User: The target is a helix-turn-helix transcriptional regulator from Bacillus: MTIVETIVEVSVLKMKTRLKTMIEKDGRSQVFIAGKIGISETALSSLANGKSLPTLPVAYKIAKYFDVRIEDIWYPDK

The starting binder is an antibody Fv: VH: QVQLVQSGAEVKKPGASVKVSCKAFGYTFTHHNIHWVRQAPGQGLEWVGWIDPQSGKTNYAQKFQGRVTMTRDTSISTAYMELSRLRSDDTAVYYCARATTPHSALDIWGQGTMVTVSS VL: DIQMTQSPSSVSASVGDRVTIACRASESVSFYLNWYQQRPGKAPQLLIYAASTLQSGVPSRFSGSGSGTDFTLTINSLQPEDFATYYCQQTFGEADTFGGGTKLEIK

The predicted pose of the binder on its target:
């Protein structure tokens, strides 16, 4: 069993995310998590499904909620 | 105060199914995923899967996909694990455990349920 | 699945000794590494989460270190109650996996 990763294509650097896995393992609803982070449910869902990448401030807020580094959530493919 | 209490030991024949219960006390049941972990006699720990009590969403180890079903009843703060088509190598103690966020550390464990599968 | 290799499989030590147990992941698990103690006939108990953070109520003689693929549990000044089996667990992947365990026996 490998890590479930969503690949998001951006300009030069190809990024992966494990945000969906982290949310699923959290045990709280997306509504609750989005509220604690201070972003919309739609924004959180988009980030989790790899449809978008966060701004740096949003990345910090998410990392703080999960008590990890930004690079633990979003990291290069390779 | 915070605890998980499991159903009693089961003896089953090969081909049967078993359903183990895990009742939560002292915390908000829907705020934590419940994991199931088994341990065959004299062996190590083996992760079976988890259930999110709020949504009912599950995630099973590949080895158990198709044979395990995890459910819950939020009205009585109880999680269940059912394992079907039992075989002798399913003989083990089955534990439920509460997971923390975000590390999925299993901070509270049930006492374990011995399931013996013998012909 | 991410494989966890735990070593040694067993170790004999005396009260007062310092013991080190290793856990290696087949691919990076970042800091998502937990340690458990299991005394004979008992359910496991959480010792350390996030590689190095002690669970509440765990004595300070226990410490964890590492990140990525290589992790260490250290027990300083062993006590009689520390003779047990120790397991590491990664929770970075979709599936969790445990190491094979290290049995710590009295010499």
């Amino acid at each position: 069993m490998t890590i479930v990763e969503t690949i998001v294509e951006v300009s030069v650097l190809k990024m992966k995310t494990r945000l969906k896995t982290m949310i699923e393992k959290d045990g709280r609803s997306q509504v609750f998590i989005a509220g604690k982070i201070g972003i919309s449910e739609t924004a959180l869902s988009s980030l989790a499904n790899g449809k978008s990448l966060p701004t740096l401030p949003v990345a910090y807020k998410i990392a703080k909620y999960f008590d990890v580094r930004i690079e633990d959530i979003w990291y290069p493919d390779k | 105060q915070v605890q998980l209490v499991q159903s009693g030991a089961e003896v089953k024949k090969p081909g049967a199914s078993v359903k183990v219960s895990c009742k939560a006390f002292g915390y908000t049941f829907t705020h934590h995923n419940i994991h199931w972990v088994r341990q065959a006699p004299g062996q190590g720990l083996e992760w079976v899967g988890w259930i999110d009590p709020q949504s009912g969403k599950t995630n099973y180890a590949q080895k158990f996909q198709g044979r395990v079903t995890m459910t819950r009843d939020t009205s009585i703060s109880t999680a269940y694990m059912e394992l079907s088509r039992l075989r002798s190598d399913d003989t083990a103690v089955y534990y439920c455990a509460r997971a923390t966020t975000p590390h999925s550390a299993l901070d509270i464990w049930g006492q374990g349920t011995m399931v013996t599968v013998s012909s | 699945d991410i494989q966890m290799t735990q070593s040694p499989s067993s170790v004999s030590a005396s009260v007062g000794d310092r013991v080190t147990i290793a856990c290696r992941a087949s691919e990076s698990v970042s800091f998502y590494l937990n340690w458990y103690q299991q005394r004979p006939g008992k359910a496991p108990q959480l010792l350390i989460y996030a590689a190095s953070t002690l669970q509440s109520g765990v004595p300070s003689r226990f410490s964890g270190s590492g990140s990525g693929t290589d992790f260490t549990l250290t027990i300083n000044s062993l006590q009689p109650e520390d003779f047990a089996t120790y397991y590491c667990q990664q929770t970075f992947g979709e599936a969790d996996t445990f190491g094979g365990g290290t049995k710590l026996e009295i010499k």

Where does it sit on the target?

Expert: The site centres on a target helix, Thr21 to Lys25, and the following loop, Asp26 to Ser29. Alongside lie Arg18, Tyr65 to Val68, and Asp72. Binder residues are marked HC (heavy chain) or LC (light chain) and numbered sequentially along each chain; unmarked residues are the target's. All structures and binding outcomes here are computed, not measured.

User: Is the HC p.Asn33Tyr/LC p.Asp96Trp variant predicted to strengthen or weaken binding?

Expert: It is predicted to weaken it greatly. In the starting design, our baseline, HC Asn33 in CDR-H1 hydrogen-bonds to the backbone of Glu24, and LC Asp96 in CDR-L3 forms a salt bridge with Lys25. The variant cannot be placed reliably on the target. Aromatic bulk plausibly disrupts these close polar contacts, though the two changes cannot be judged separately here.

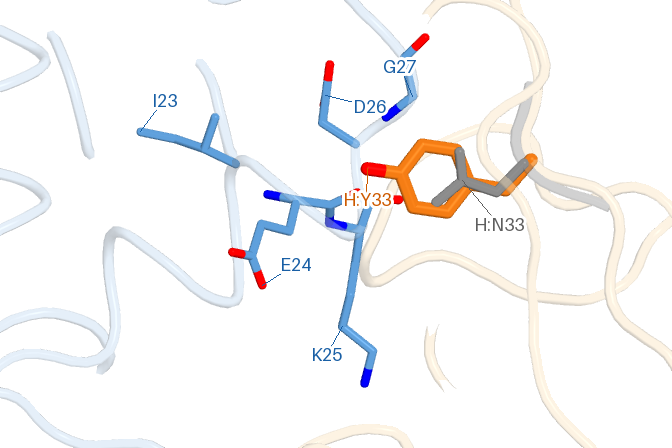
HC p.Asn33Tyr laid onto the baseline pose beside target Ile23 to Gly27, with the old side chain gray, the new one orange and target residues blue. The close-ups each come from a single predicted structure, whose polar contacts are dashed; the discussion ignores those that don't recur across predictions.

User: How does HC p.His31Asn alter the way the binder recognises the target?

Expert: Predicted recognition is essentially unchanged, so the baseline stays. HC His31 in CDR-H1 rests against Arg28, whereas the smaller asparagine only grazes Asp26 and Gly27. A close approach between two negative charges, LC Glu94 and target Glu24, also disappears, which might offset the lost packing.

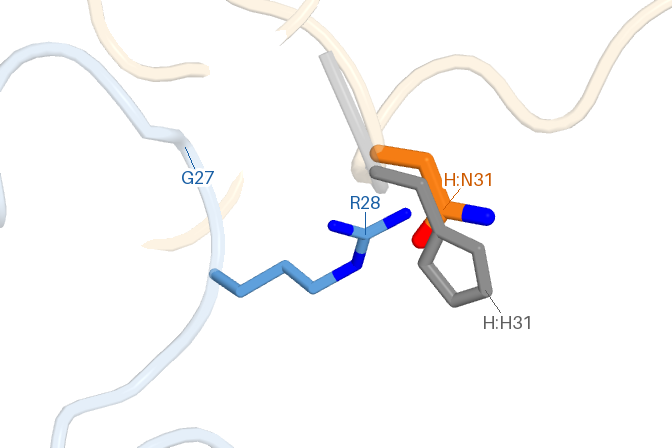
HC p.His31Asn with target Gly27 and Arg28.

User: Is binding lost, kept or gained with HC p.Asn33Phe?

Expert: Predicted binding declines sharply, and no dependable pose emerges. A phenylalanine side chain cannot make asparagine's hydrogen bond to the Glu24 backbone, and its ring probably crowds the helix end. An aromatic residue here is thus damaging even with LC Asp96 intact.

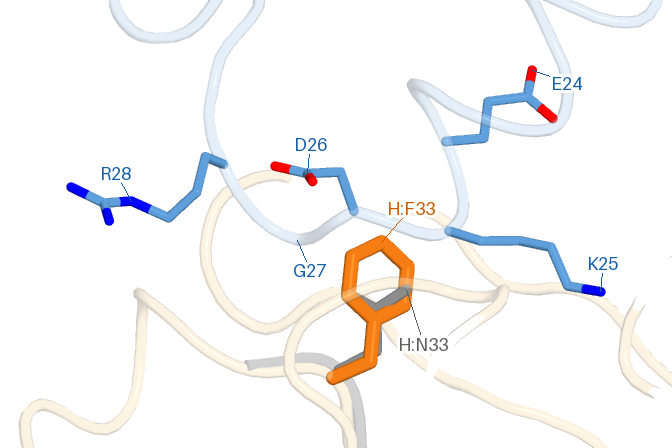
HC p.Asn33Phe laid onto the baseline pose, with target Glu24 to Arg28.

User: Evaluate LC p.Thr91Gln: better binder, worse binder, or equivalent?

Expert: A better binder in the prediction, and it becomes the baseline. This CDR-L3 position bonds to Lys25 through its backbone with either side chain. The differences appear in CDR-H3: HC His103 now touches and hydrogen-bonds to Asp67, and HC Ser104 bonds to the Lys25 backbone, while HC Thr101 loses its packing against Asp26. The benefit may therefore be indirect, through the seating of the neighbouring loop.

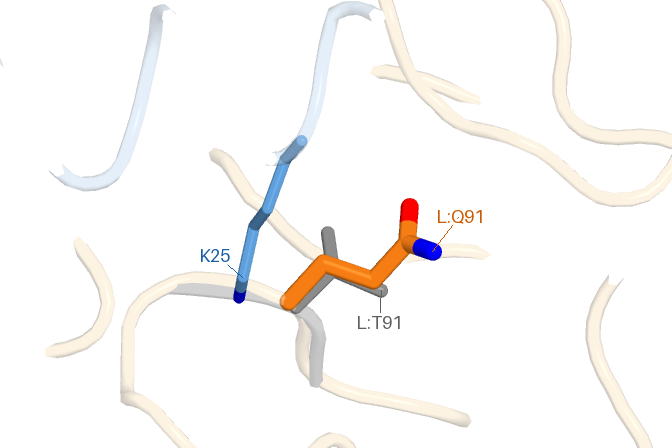
LC p.Thr91Gln with target Lys25.

User: Should HC p.Thr101Asn strengthen or weaken binding?

Expert: It is predicted to strengthen it, and the change is carried forward. HC Thr101 in CDR-H3 hydrogen-bonds to Asp26. Asparagine bonds to that residue's backbone and also lies against Arg28. Its amide reaches farther than threonine's hydroxyl, which may suit the shape of this target loop.

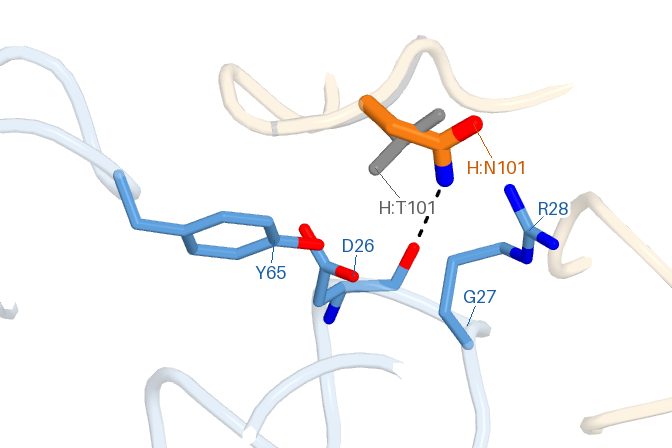
HC p.Thr101Asn with target Asp26, Gly27, Arg28 and Tyr65.

User: What does HC p.His31Trp do to recognition?

Expert: Modelled recognition stays about the same, and the baseline keeps histidine. Tryptophan leans on Arg28 as histidine does, and LC Glu94 picks up a hydrogen bond to Thr21. Neither the larger ring nor the extra bond brings a clear net benefit.

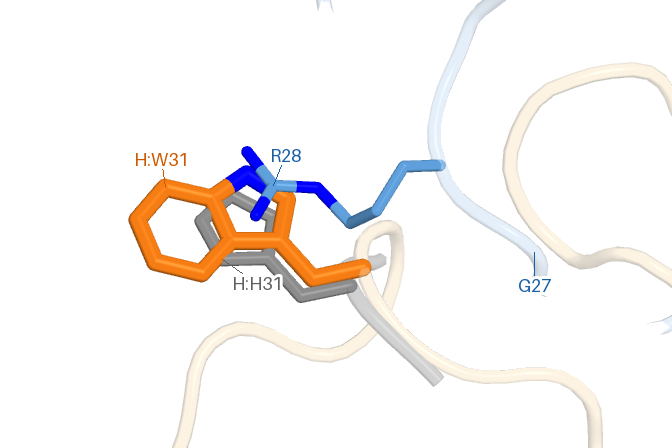
HC p.His31Trp with target Gly27 and Arg28.

User: Is binding lost, kept or gained with LC p.Gln91Trp/LC p.Ala95Ile?

Expert: Computed binding declines steeply, so neither change is kept. In the baseline's CDR-L3, the LC Gln91 backbone bonds to Lys25, while LC Ala95 makes no consistent target contact. The variant has no trustworthy pose. Added bulk may distort the loop that holds Lys25, but either change could be responsible.

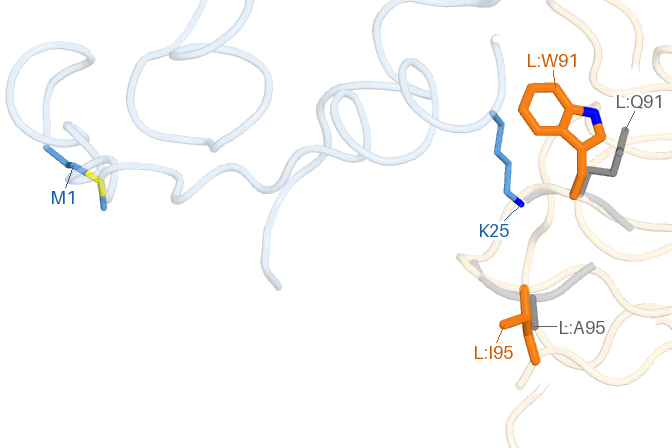
LC p.Gln91Trp/LC p.Ala95Ile with target Met1 and Lys25.

User: Does HC p.Asp52Tyr make a better, worse or equivalent binder?

Expert: A far worse one, by prediction. HC Asp52 in CDR-H2 only brushes Gly27, yet with tyrosine the complex has no reliable arrangement. Since there is little direct contact to lose, a likely explanation is that the rigid ring does not fit against the target loop.

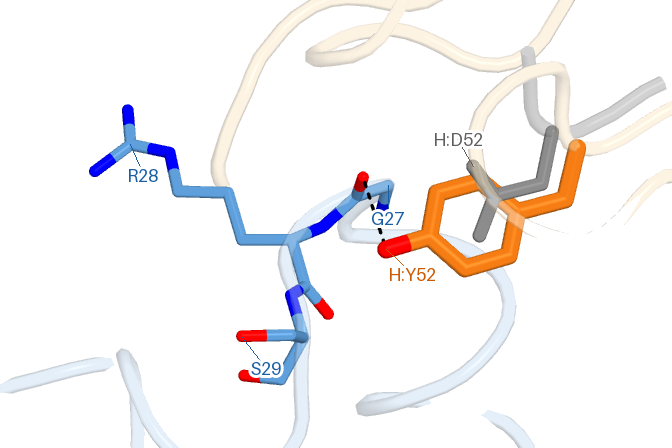
HC p.Asp52Tyr with target Gly27, Arg28 and Ser29.

User: Is HC p.Asp52Lys predicted to strengthen or weaken binding?

Expert: It is predicted to strengthen it, and this variant is the new baseline. Where aspartate scarcely reaches Gly27, lysine hydrogen-bonds to the backbones of Ile23, Glu24, Asp26 and Arg28 and lies along Glu24. The C-terminal end of a helix exposes carbonyl oxygens, and a positive amine on a flexible chain is well suited to cap them, which probably explains the gain. Nearby, HC Gln54 settles against Ser29, and HC Asn101 packs against Asp26 while moving its backbone partner from Asp26 to Gly27.

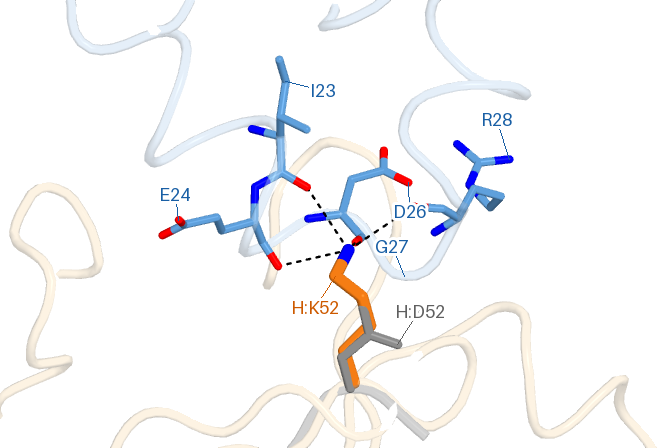
HC p.Asp52Lys with target Ile23, Glu24, Asp26, Gly27 and Arg28.

User: How does LC p.Phe31Glu affect recognition?

Expert: Predicted recognition is about the same, and the change is not adopted. LC Phe31 in CDR-L1 sits against Val68 and Asp72, while glutamate finds no lasting contact. That aromatic packing appears to be dispensable.

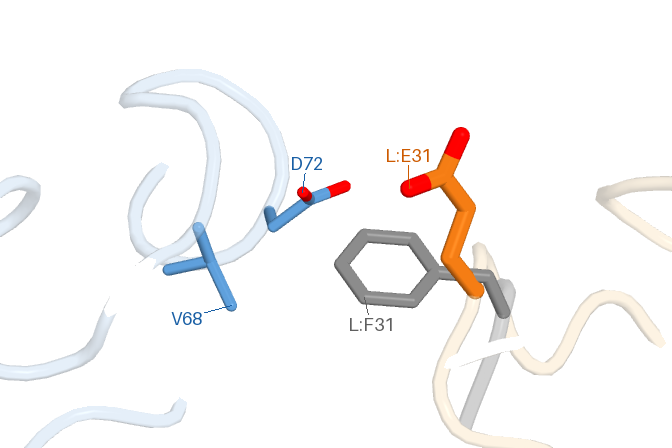
LC p.Phe31Glu with target Val68 and Asp72.

User: Is binding lost, kept or gained with HC p.His32Ala?

Expert: It is predicted to be preserved, leaving the baseline as it is. Either residue at this CDR-H1 position only skims Gly27. HC Lys52 loses its hydrogen bond and packing with Glu24, and HC Asn101 loses its packing with Arg28, so the interface seems able to absorb some loosening.

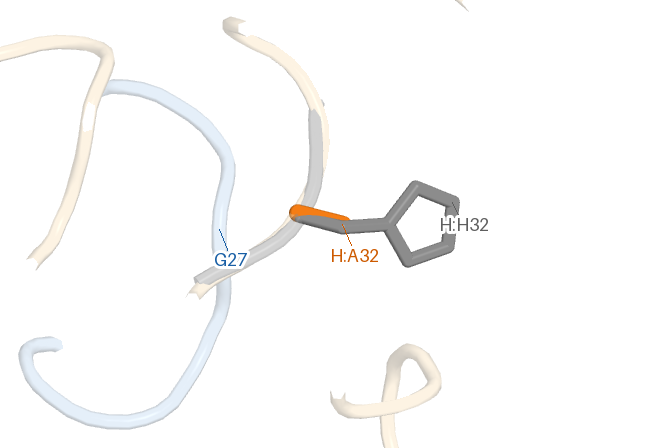
HC p.His32Ala with target Gly27.

User: Evaluate HC p.Asn101Glu/HC p.Pro102Leu: better, worse or equivalent?

Expert: A worse binder in the prediction, so both changes are dropped. HC Glu101 forms a salt bridge with Arg28 but gives up asparagine's packing against Asp26 and its bond to the Gly27 backbone. HC Leu102 keeps proline's contact with Phe66, adds Tyr65, and bonds to Asp26 through its own backbone. Elsewhere, packing is lost between HC Lys52 and Glu24 and between LC Tyr32 and Val68.

Removing proline may loosen CDR-H3, or glutamate may sit poorly near the acidic Asp26; this variant cannot tell them apart. Attractive new contacts need not add up to a better interface.

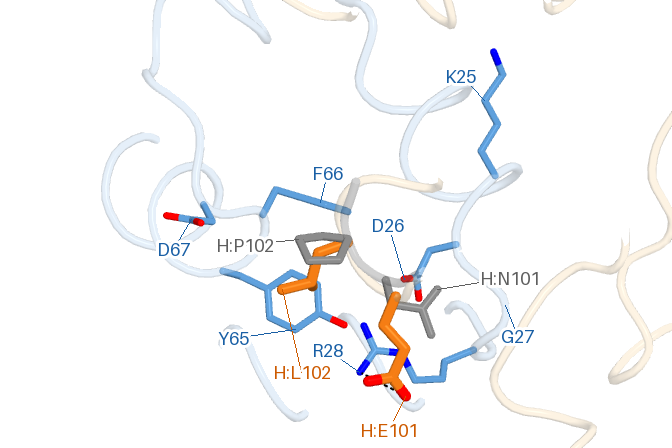
HC p.Asn101Glu/HC p.Pro102Leu with target Lys25 to Arg28 and Tyr65 to Asp67.

User: Should HC p.Gln54Thr strengthen or weaken binding?

Expert: Neither; predicted binding stays about the same, and glutamine remains. HC Gln54 in CDR-H2 rests on Ser29, whereas the shorter threonine makes only glancing contact with Gly27. The Ser29 contact apparently contributes little.

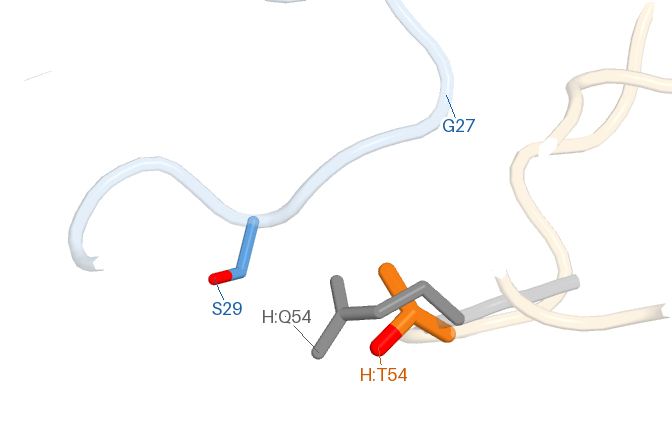
HC p.Gln54Thr with target Gly27 and Ser29.

User: How does LC p.Gln91Ile alter recognition?

Expert: Computed recognition is effectively unchanged, so the baseline holds. Both residues bond to Arg18 and Lys25 through their backbone, which may be why losing the side-chain amide is tolerated. HC Lys52 gives up its bond to the Arg28 backbone at no evident cost.

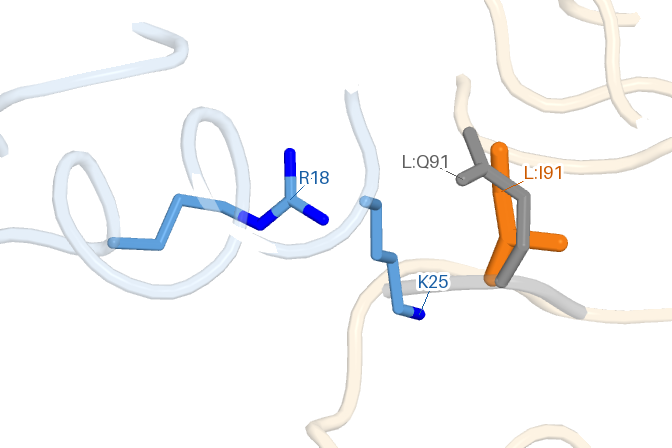
LC p.Gln91Ile with target Arg18 and Lys25.

User: Is binding lost, kept or gained with HC p.Asn33Asp?

Expert: Predicted binding declines, and asparagine stays. In this baseline, HC Asn33 bonds to the backbones of Glu24 and Lys25, whereas aspartate only grazes Glu24 to Gly27. HC Lys52 also loses its bonds to Ile23 and Arg28 and its packing against Glu24. Aspartate is nearly the same size but cannot donate hydrogen bonds to carbonyls. Taken with the phenylalanine result, this suggests that the position needs a compact donor.

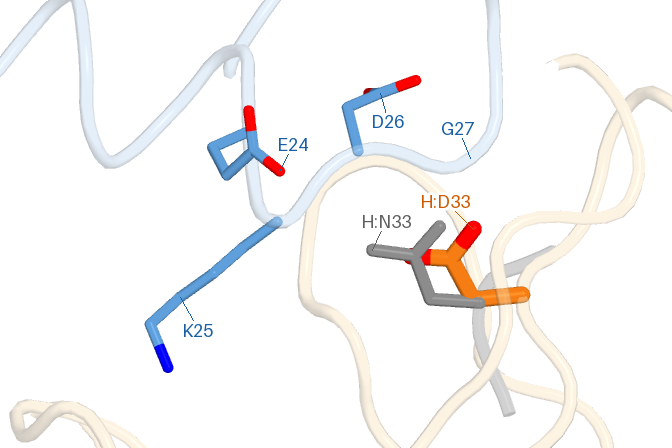
HC p.Asn33Asp with target Glu24 to Gly27.

User: Is HC p.His31Asp a better, worse or equivalent binder?

Expert: Equivalent, as modelled, and it is not carried forward. Aspartate lies against Arg28 just as histidine does, with no salt bridge appearing despite the opposite charges. This position seems to accept quite different side chains.

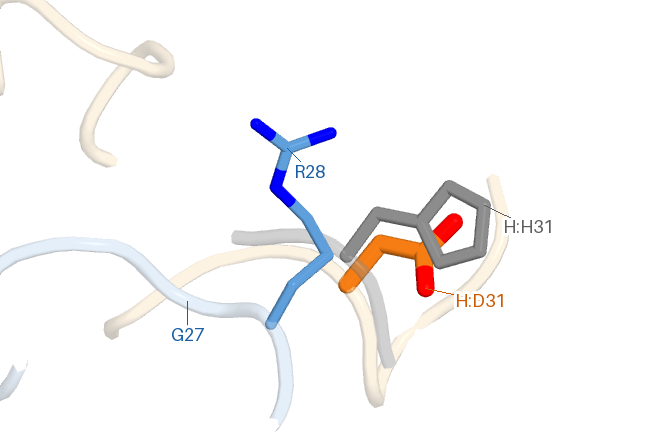
HC p.His31Asp with target Gly27 and Arg28.

User: Is HC p.His31Asn/LC p.Gln91Thr predicted to strengthen or weaken binding?

Expert: It is predicted to strengthen it, and both changes enter the baseline. HC Asn31 keeps the packing against Arg28. LC Thr91, the starting residue, retains the backbone bond to Lys25 but not the one to Arg18. LC Tyr32 gains a bond to the Phe66 backbone, and LC Phe92 now meets Asp72. Meanwhile, HC Lys52 loses its Glu24 contacts and HC Ser104 its bond to Lys25.

The contacts do not clearly explain the gain, and neither change can take the credit. In the starting design, asparagine at HC 31 is neutral and glutamine outranks threonine at LC 91, so their effects seem to depend on the surrounding residues.

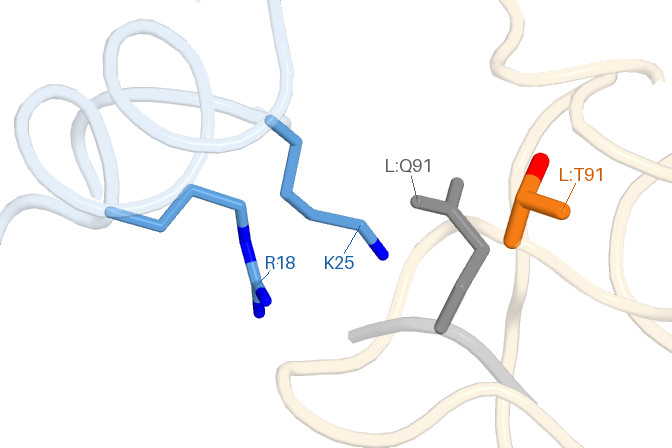
LC p.Gln91Thr with target Arg18 and Lys25.

User: Which design ranks best overall?

Expert: That last variant, which is predicted to bind far better than the start. Its net changes are HC p.His31Asn/HC p.Asp52Lys/HC p.Thr101Asn, and its interface is modelled with confidence.

Its sequence is: VH: QVQLVQSGAEVKKPGASVKVSCKAFGYTFTNHNIHWVRQAPGQGLEWVGWIKPQSGKTNYAQKFQGRVTMTRDTSISTAYMELSRLRSDDTAVYYCARATNPHSALDIWGQGTMVTVSS VL: DIQMTQSPSSVSASVGDRVTIACRASESVSFYLNWYQQRPGKAPQLLIYAASTLQSGVPSRFSGSGSGTDFTLTINSLQPEDFATYYCQQTFGEADTFGGGTKLEIK

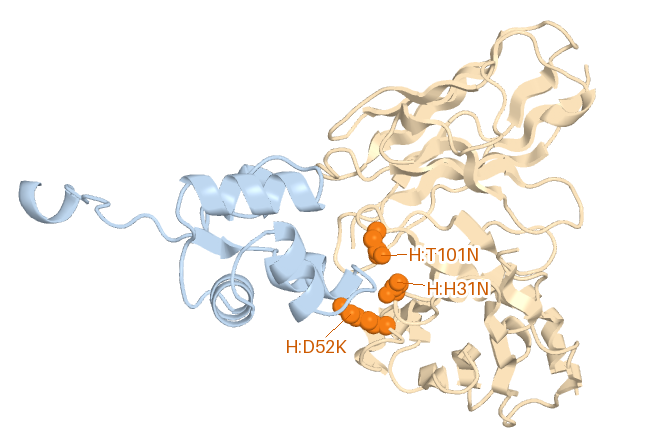
The whole final complex, with the target pale blue, the binder pale orange and the side chains that differ from the start as orange spheres.

User: What does this target want from a binder?

Expert: The predictions favor hydrogen-bond donors facing the target backbone from Ile23 to Arg28, where the helix turns into a loop. That means a long, positive lysine at HC 52 and compact asparagines at HC 33 and HC 101.

Around them, HC Trp50 covers Glu24 and Lys25, HC Lys57 pairs with Glu24, and LC Asp96 pairs with Lys25, which also bonds to the backbones of LC 91 and LC 93. HC Pro102, HC His103, LC Ser30, LC Tyr32 and LC Phe92 engage the patch formed by Phe66 to Val68 and Asp72. Of these supporting positions, only LC 91 is varied alone, so the others' importance is inferred mainly from the model. HC 31, HC 32, HC 54 and LC 31 tolerate the replacements tried, and LC 91 accepts threonine, glutamine or isoleucine.

The predictions disfavor aromatic bulk at HC 33 or HC 52 and an acid at HC 33. They also weigh against pairing LC Trp91 with LC Ile95, or HC Glu101 with HC Leu102.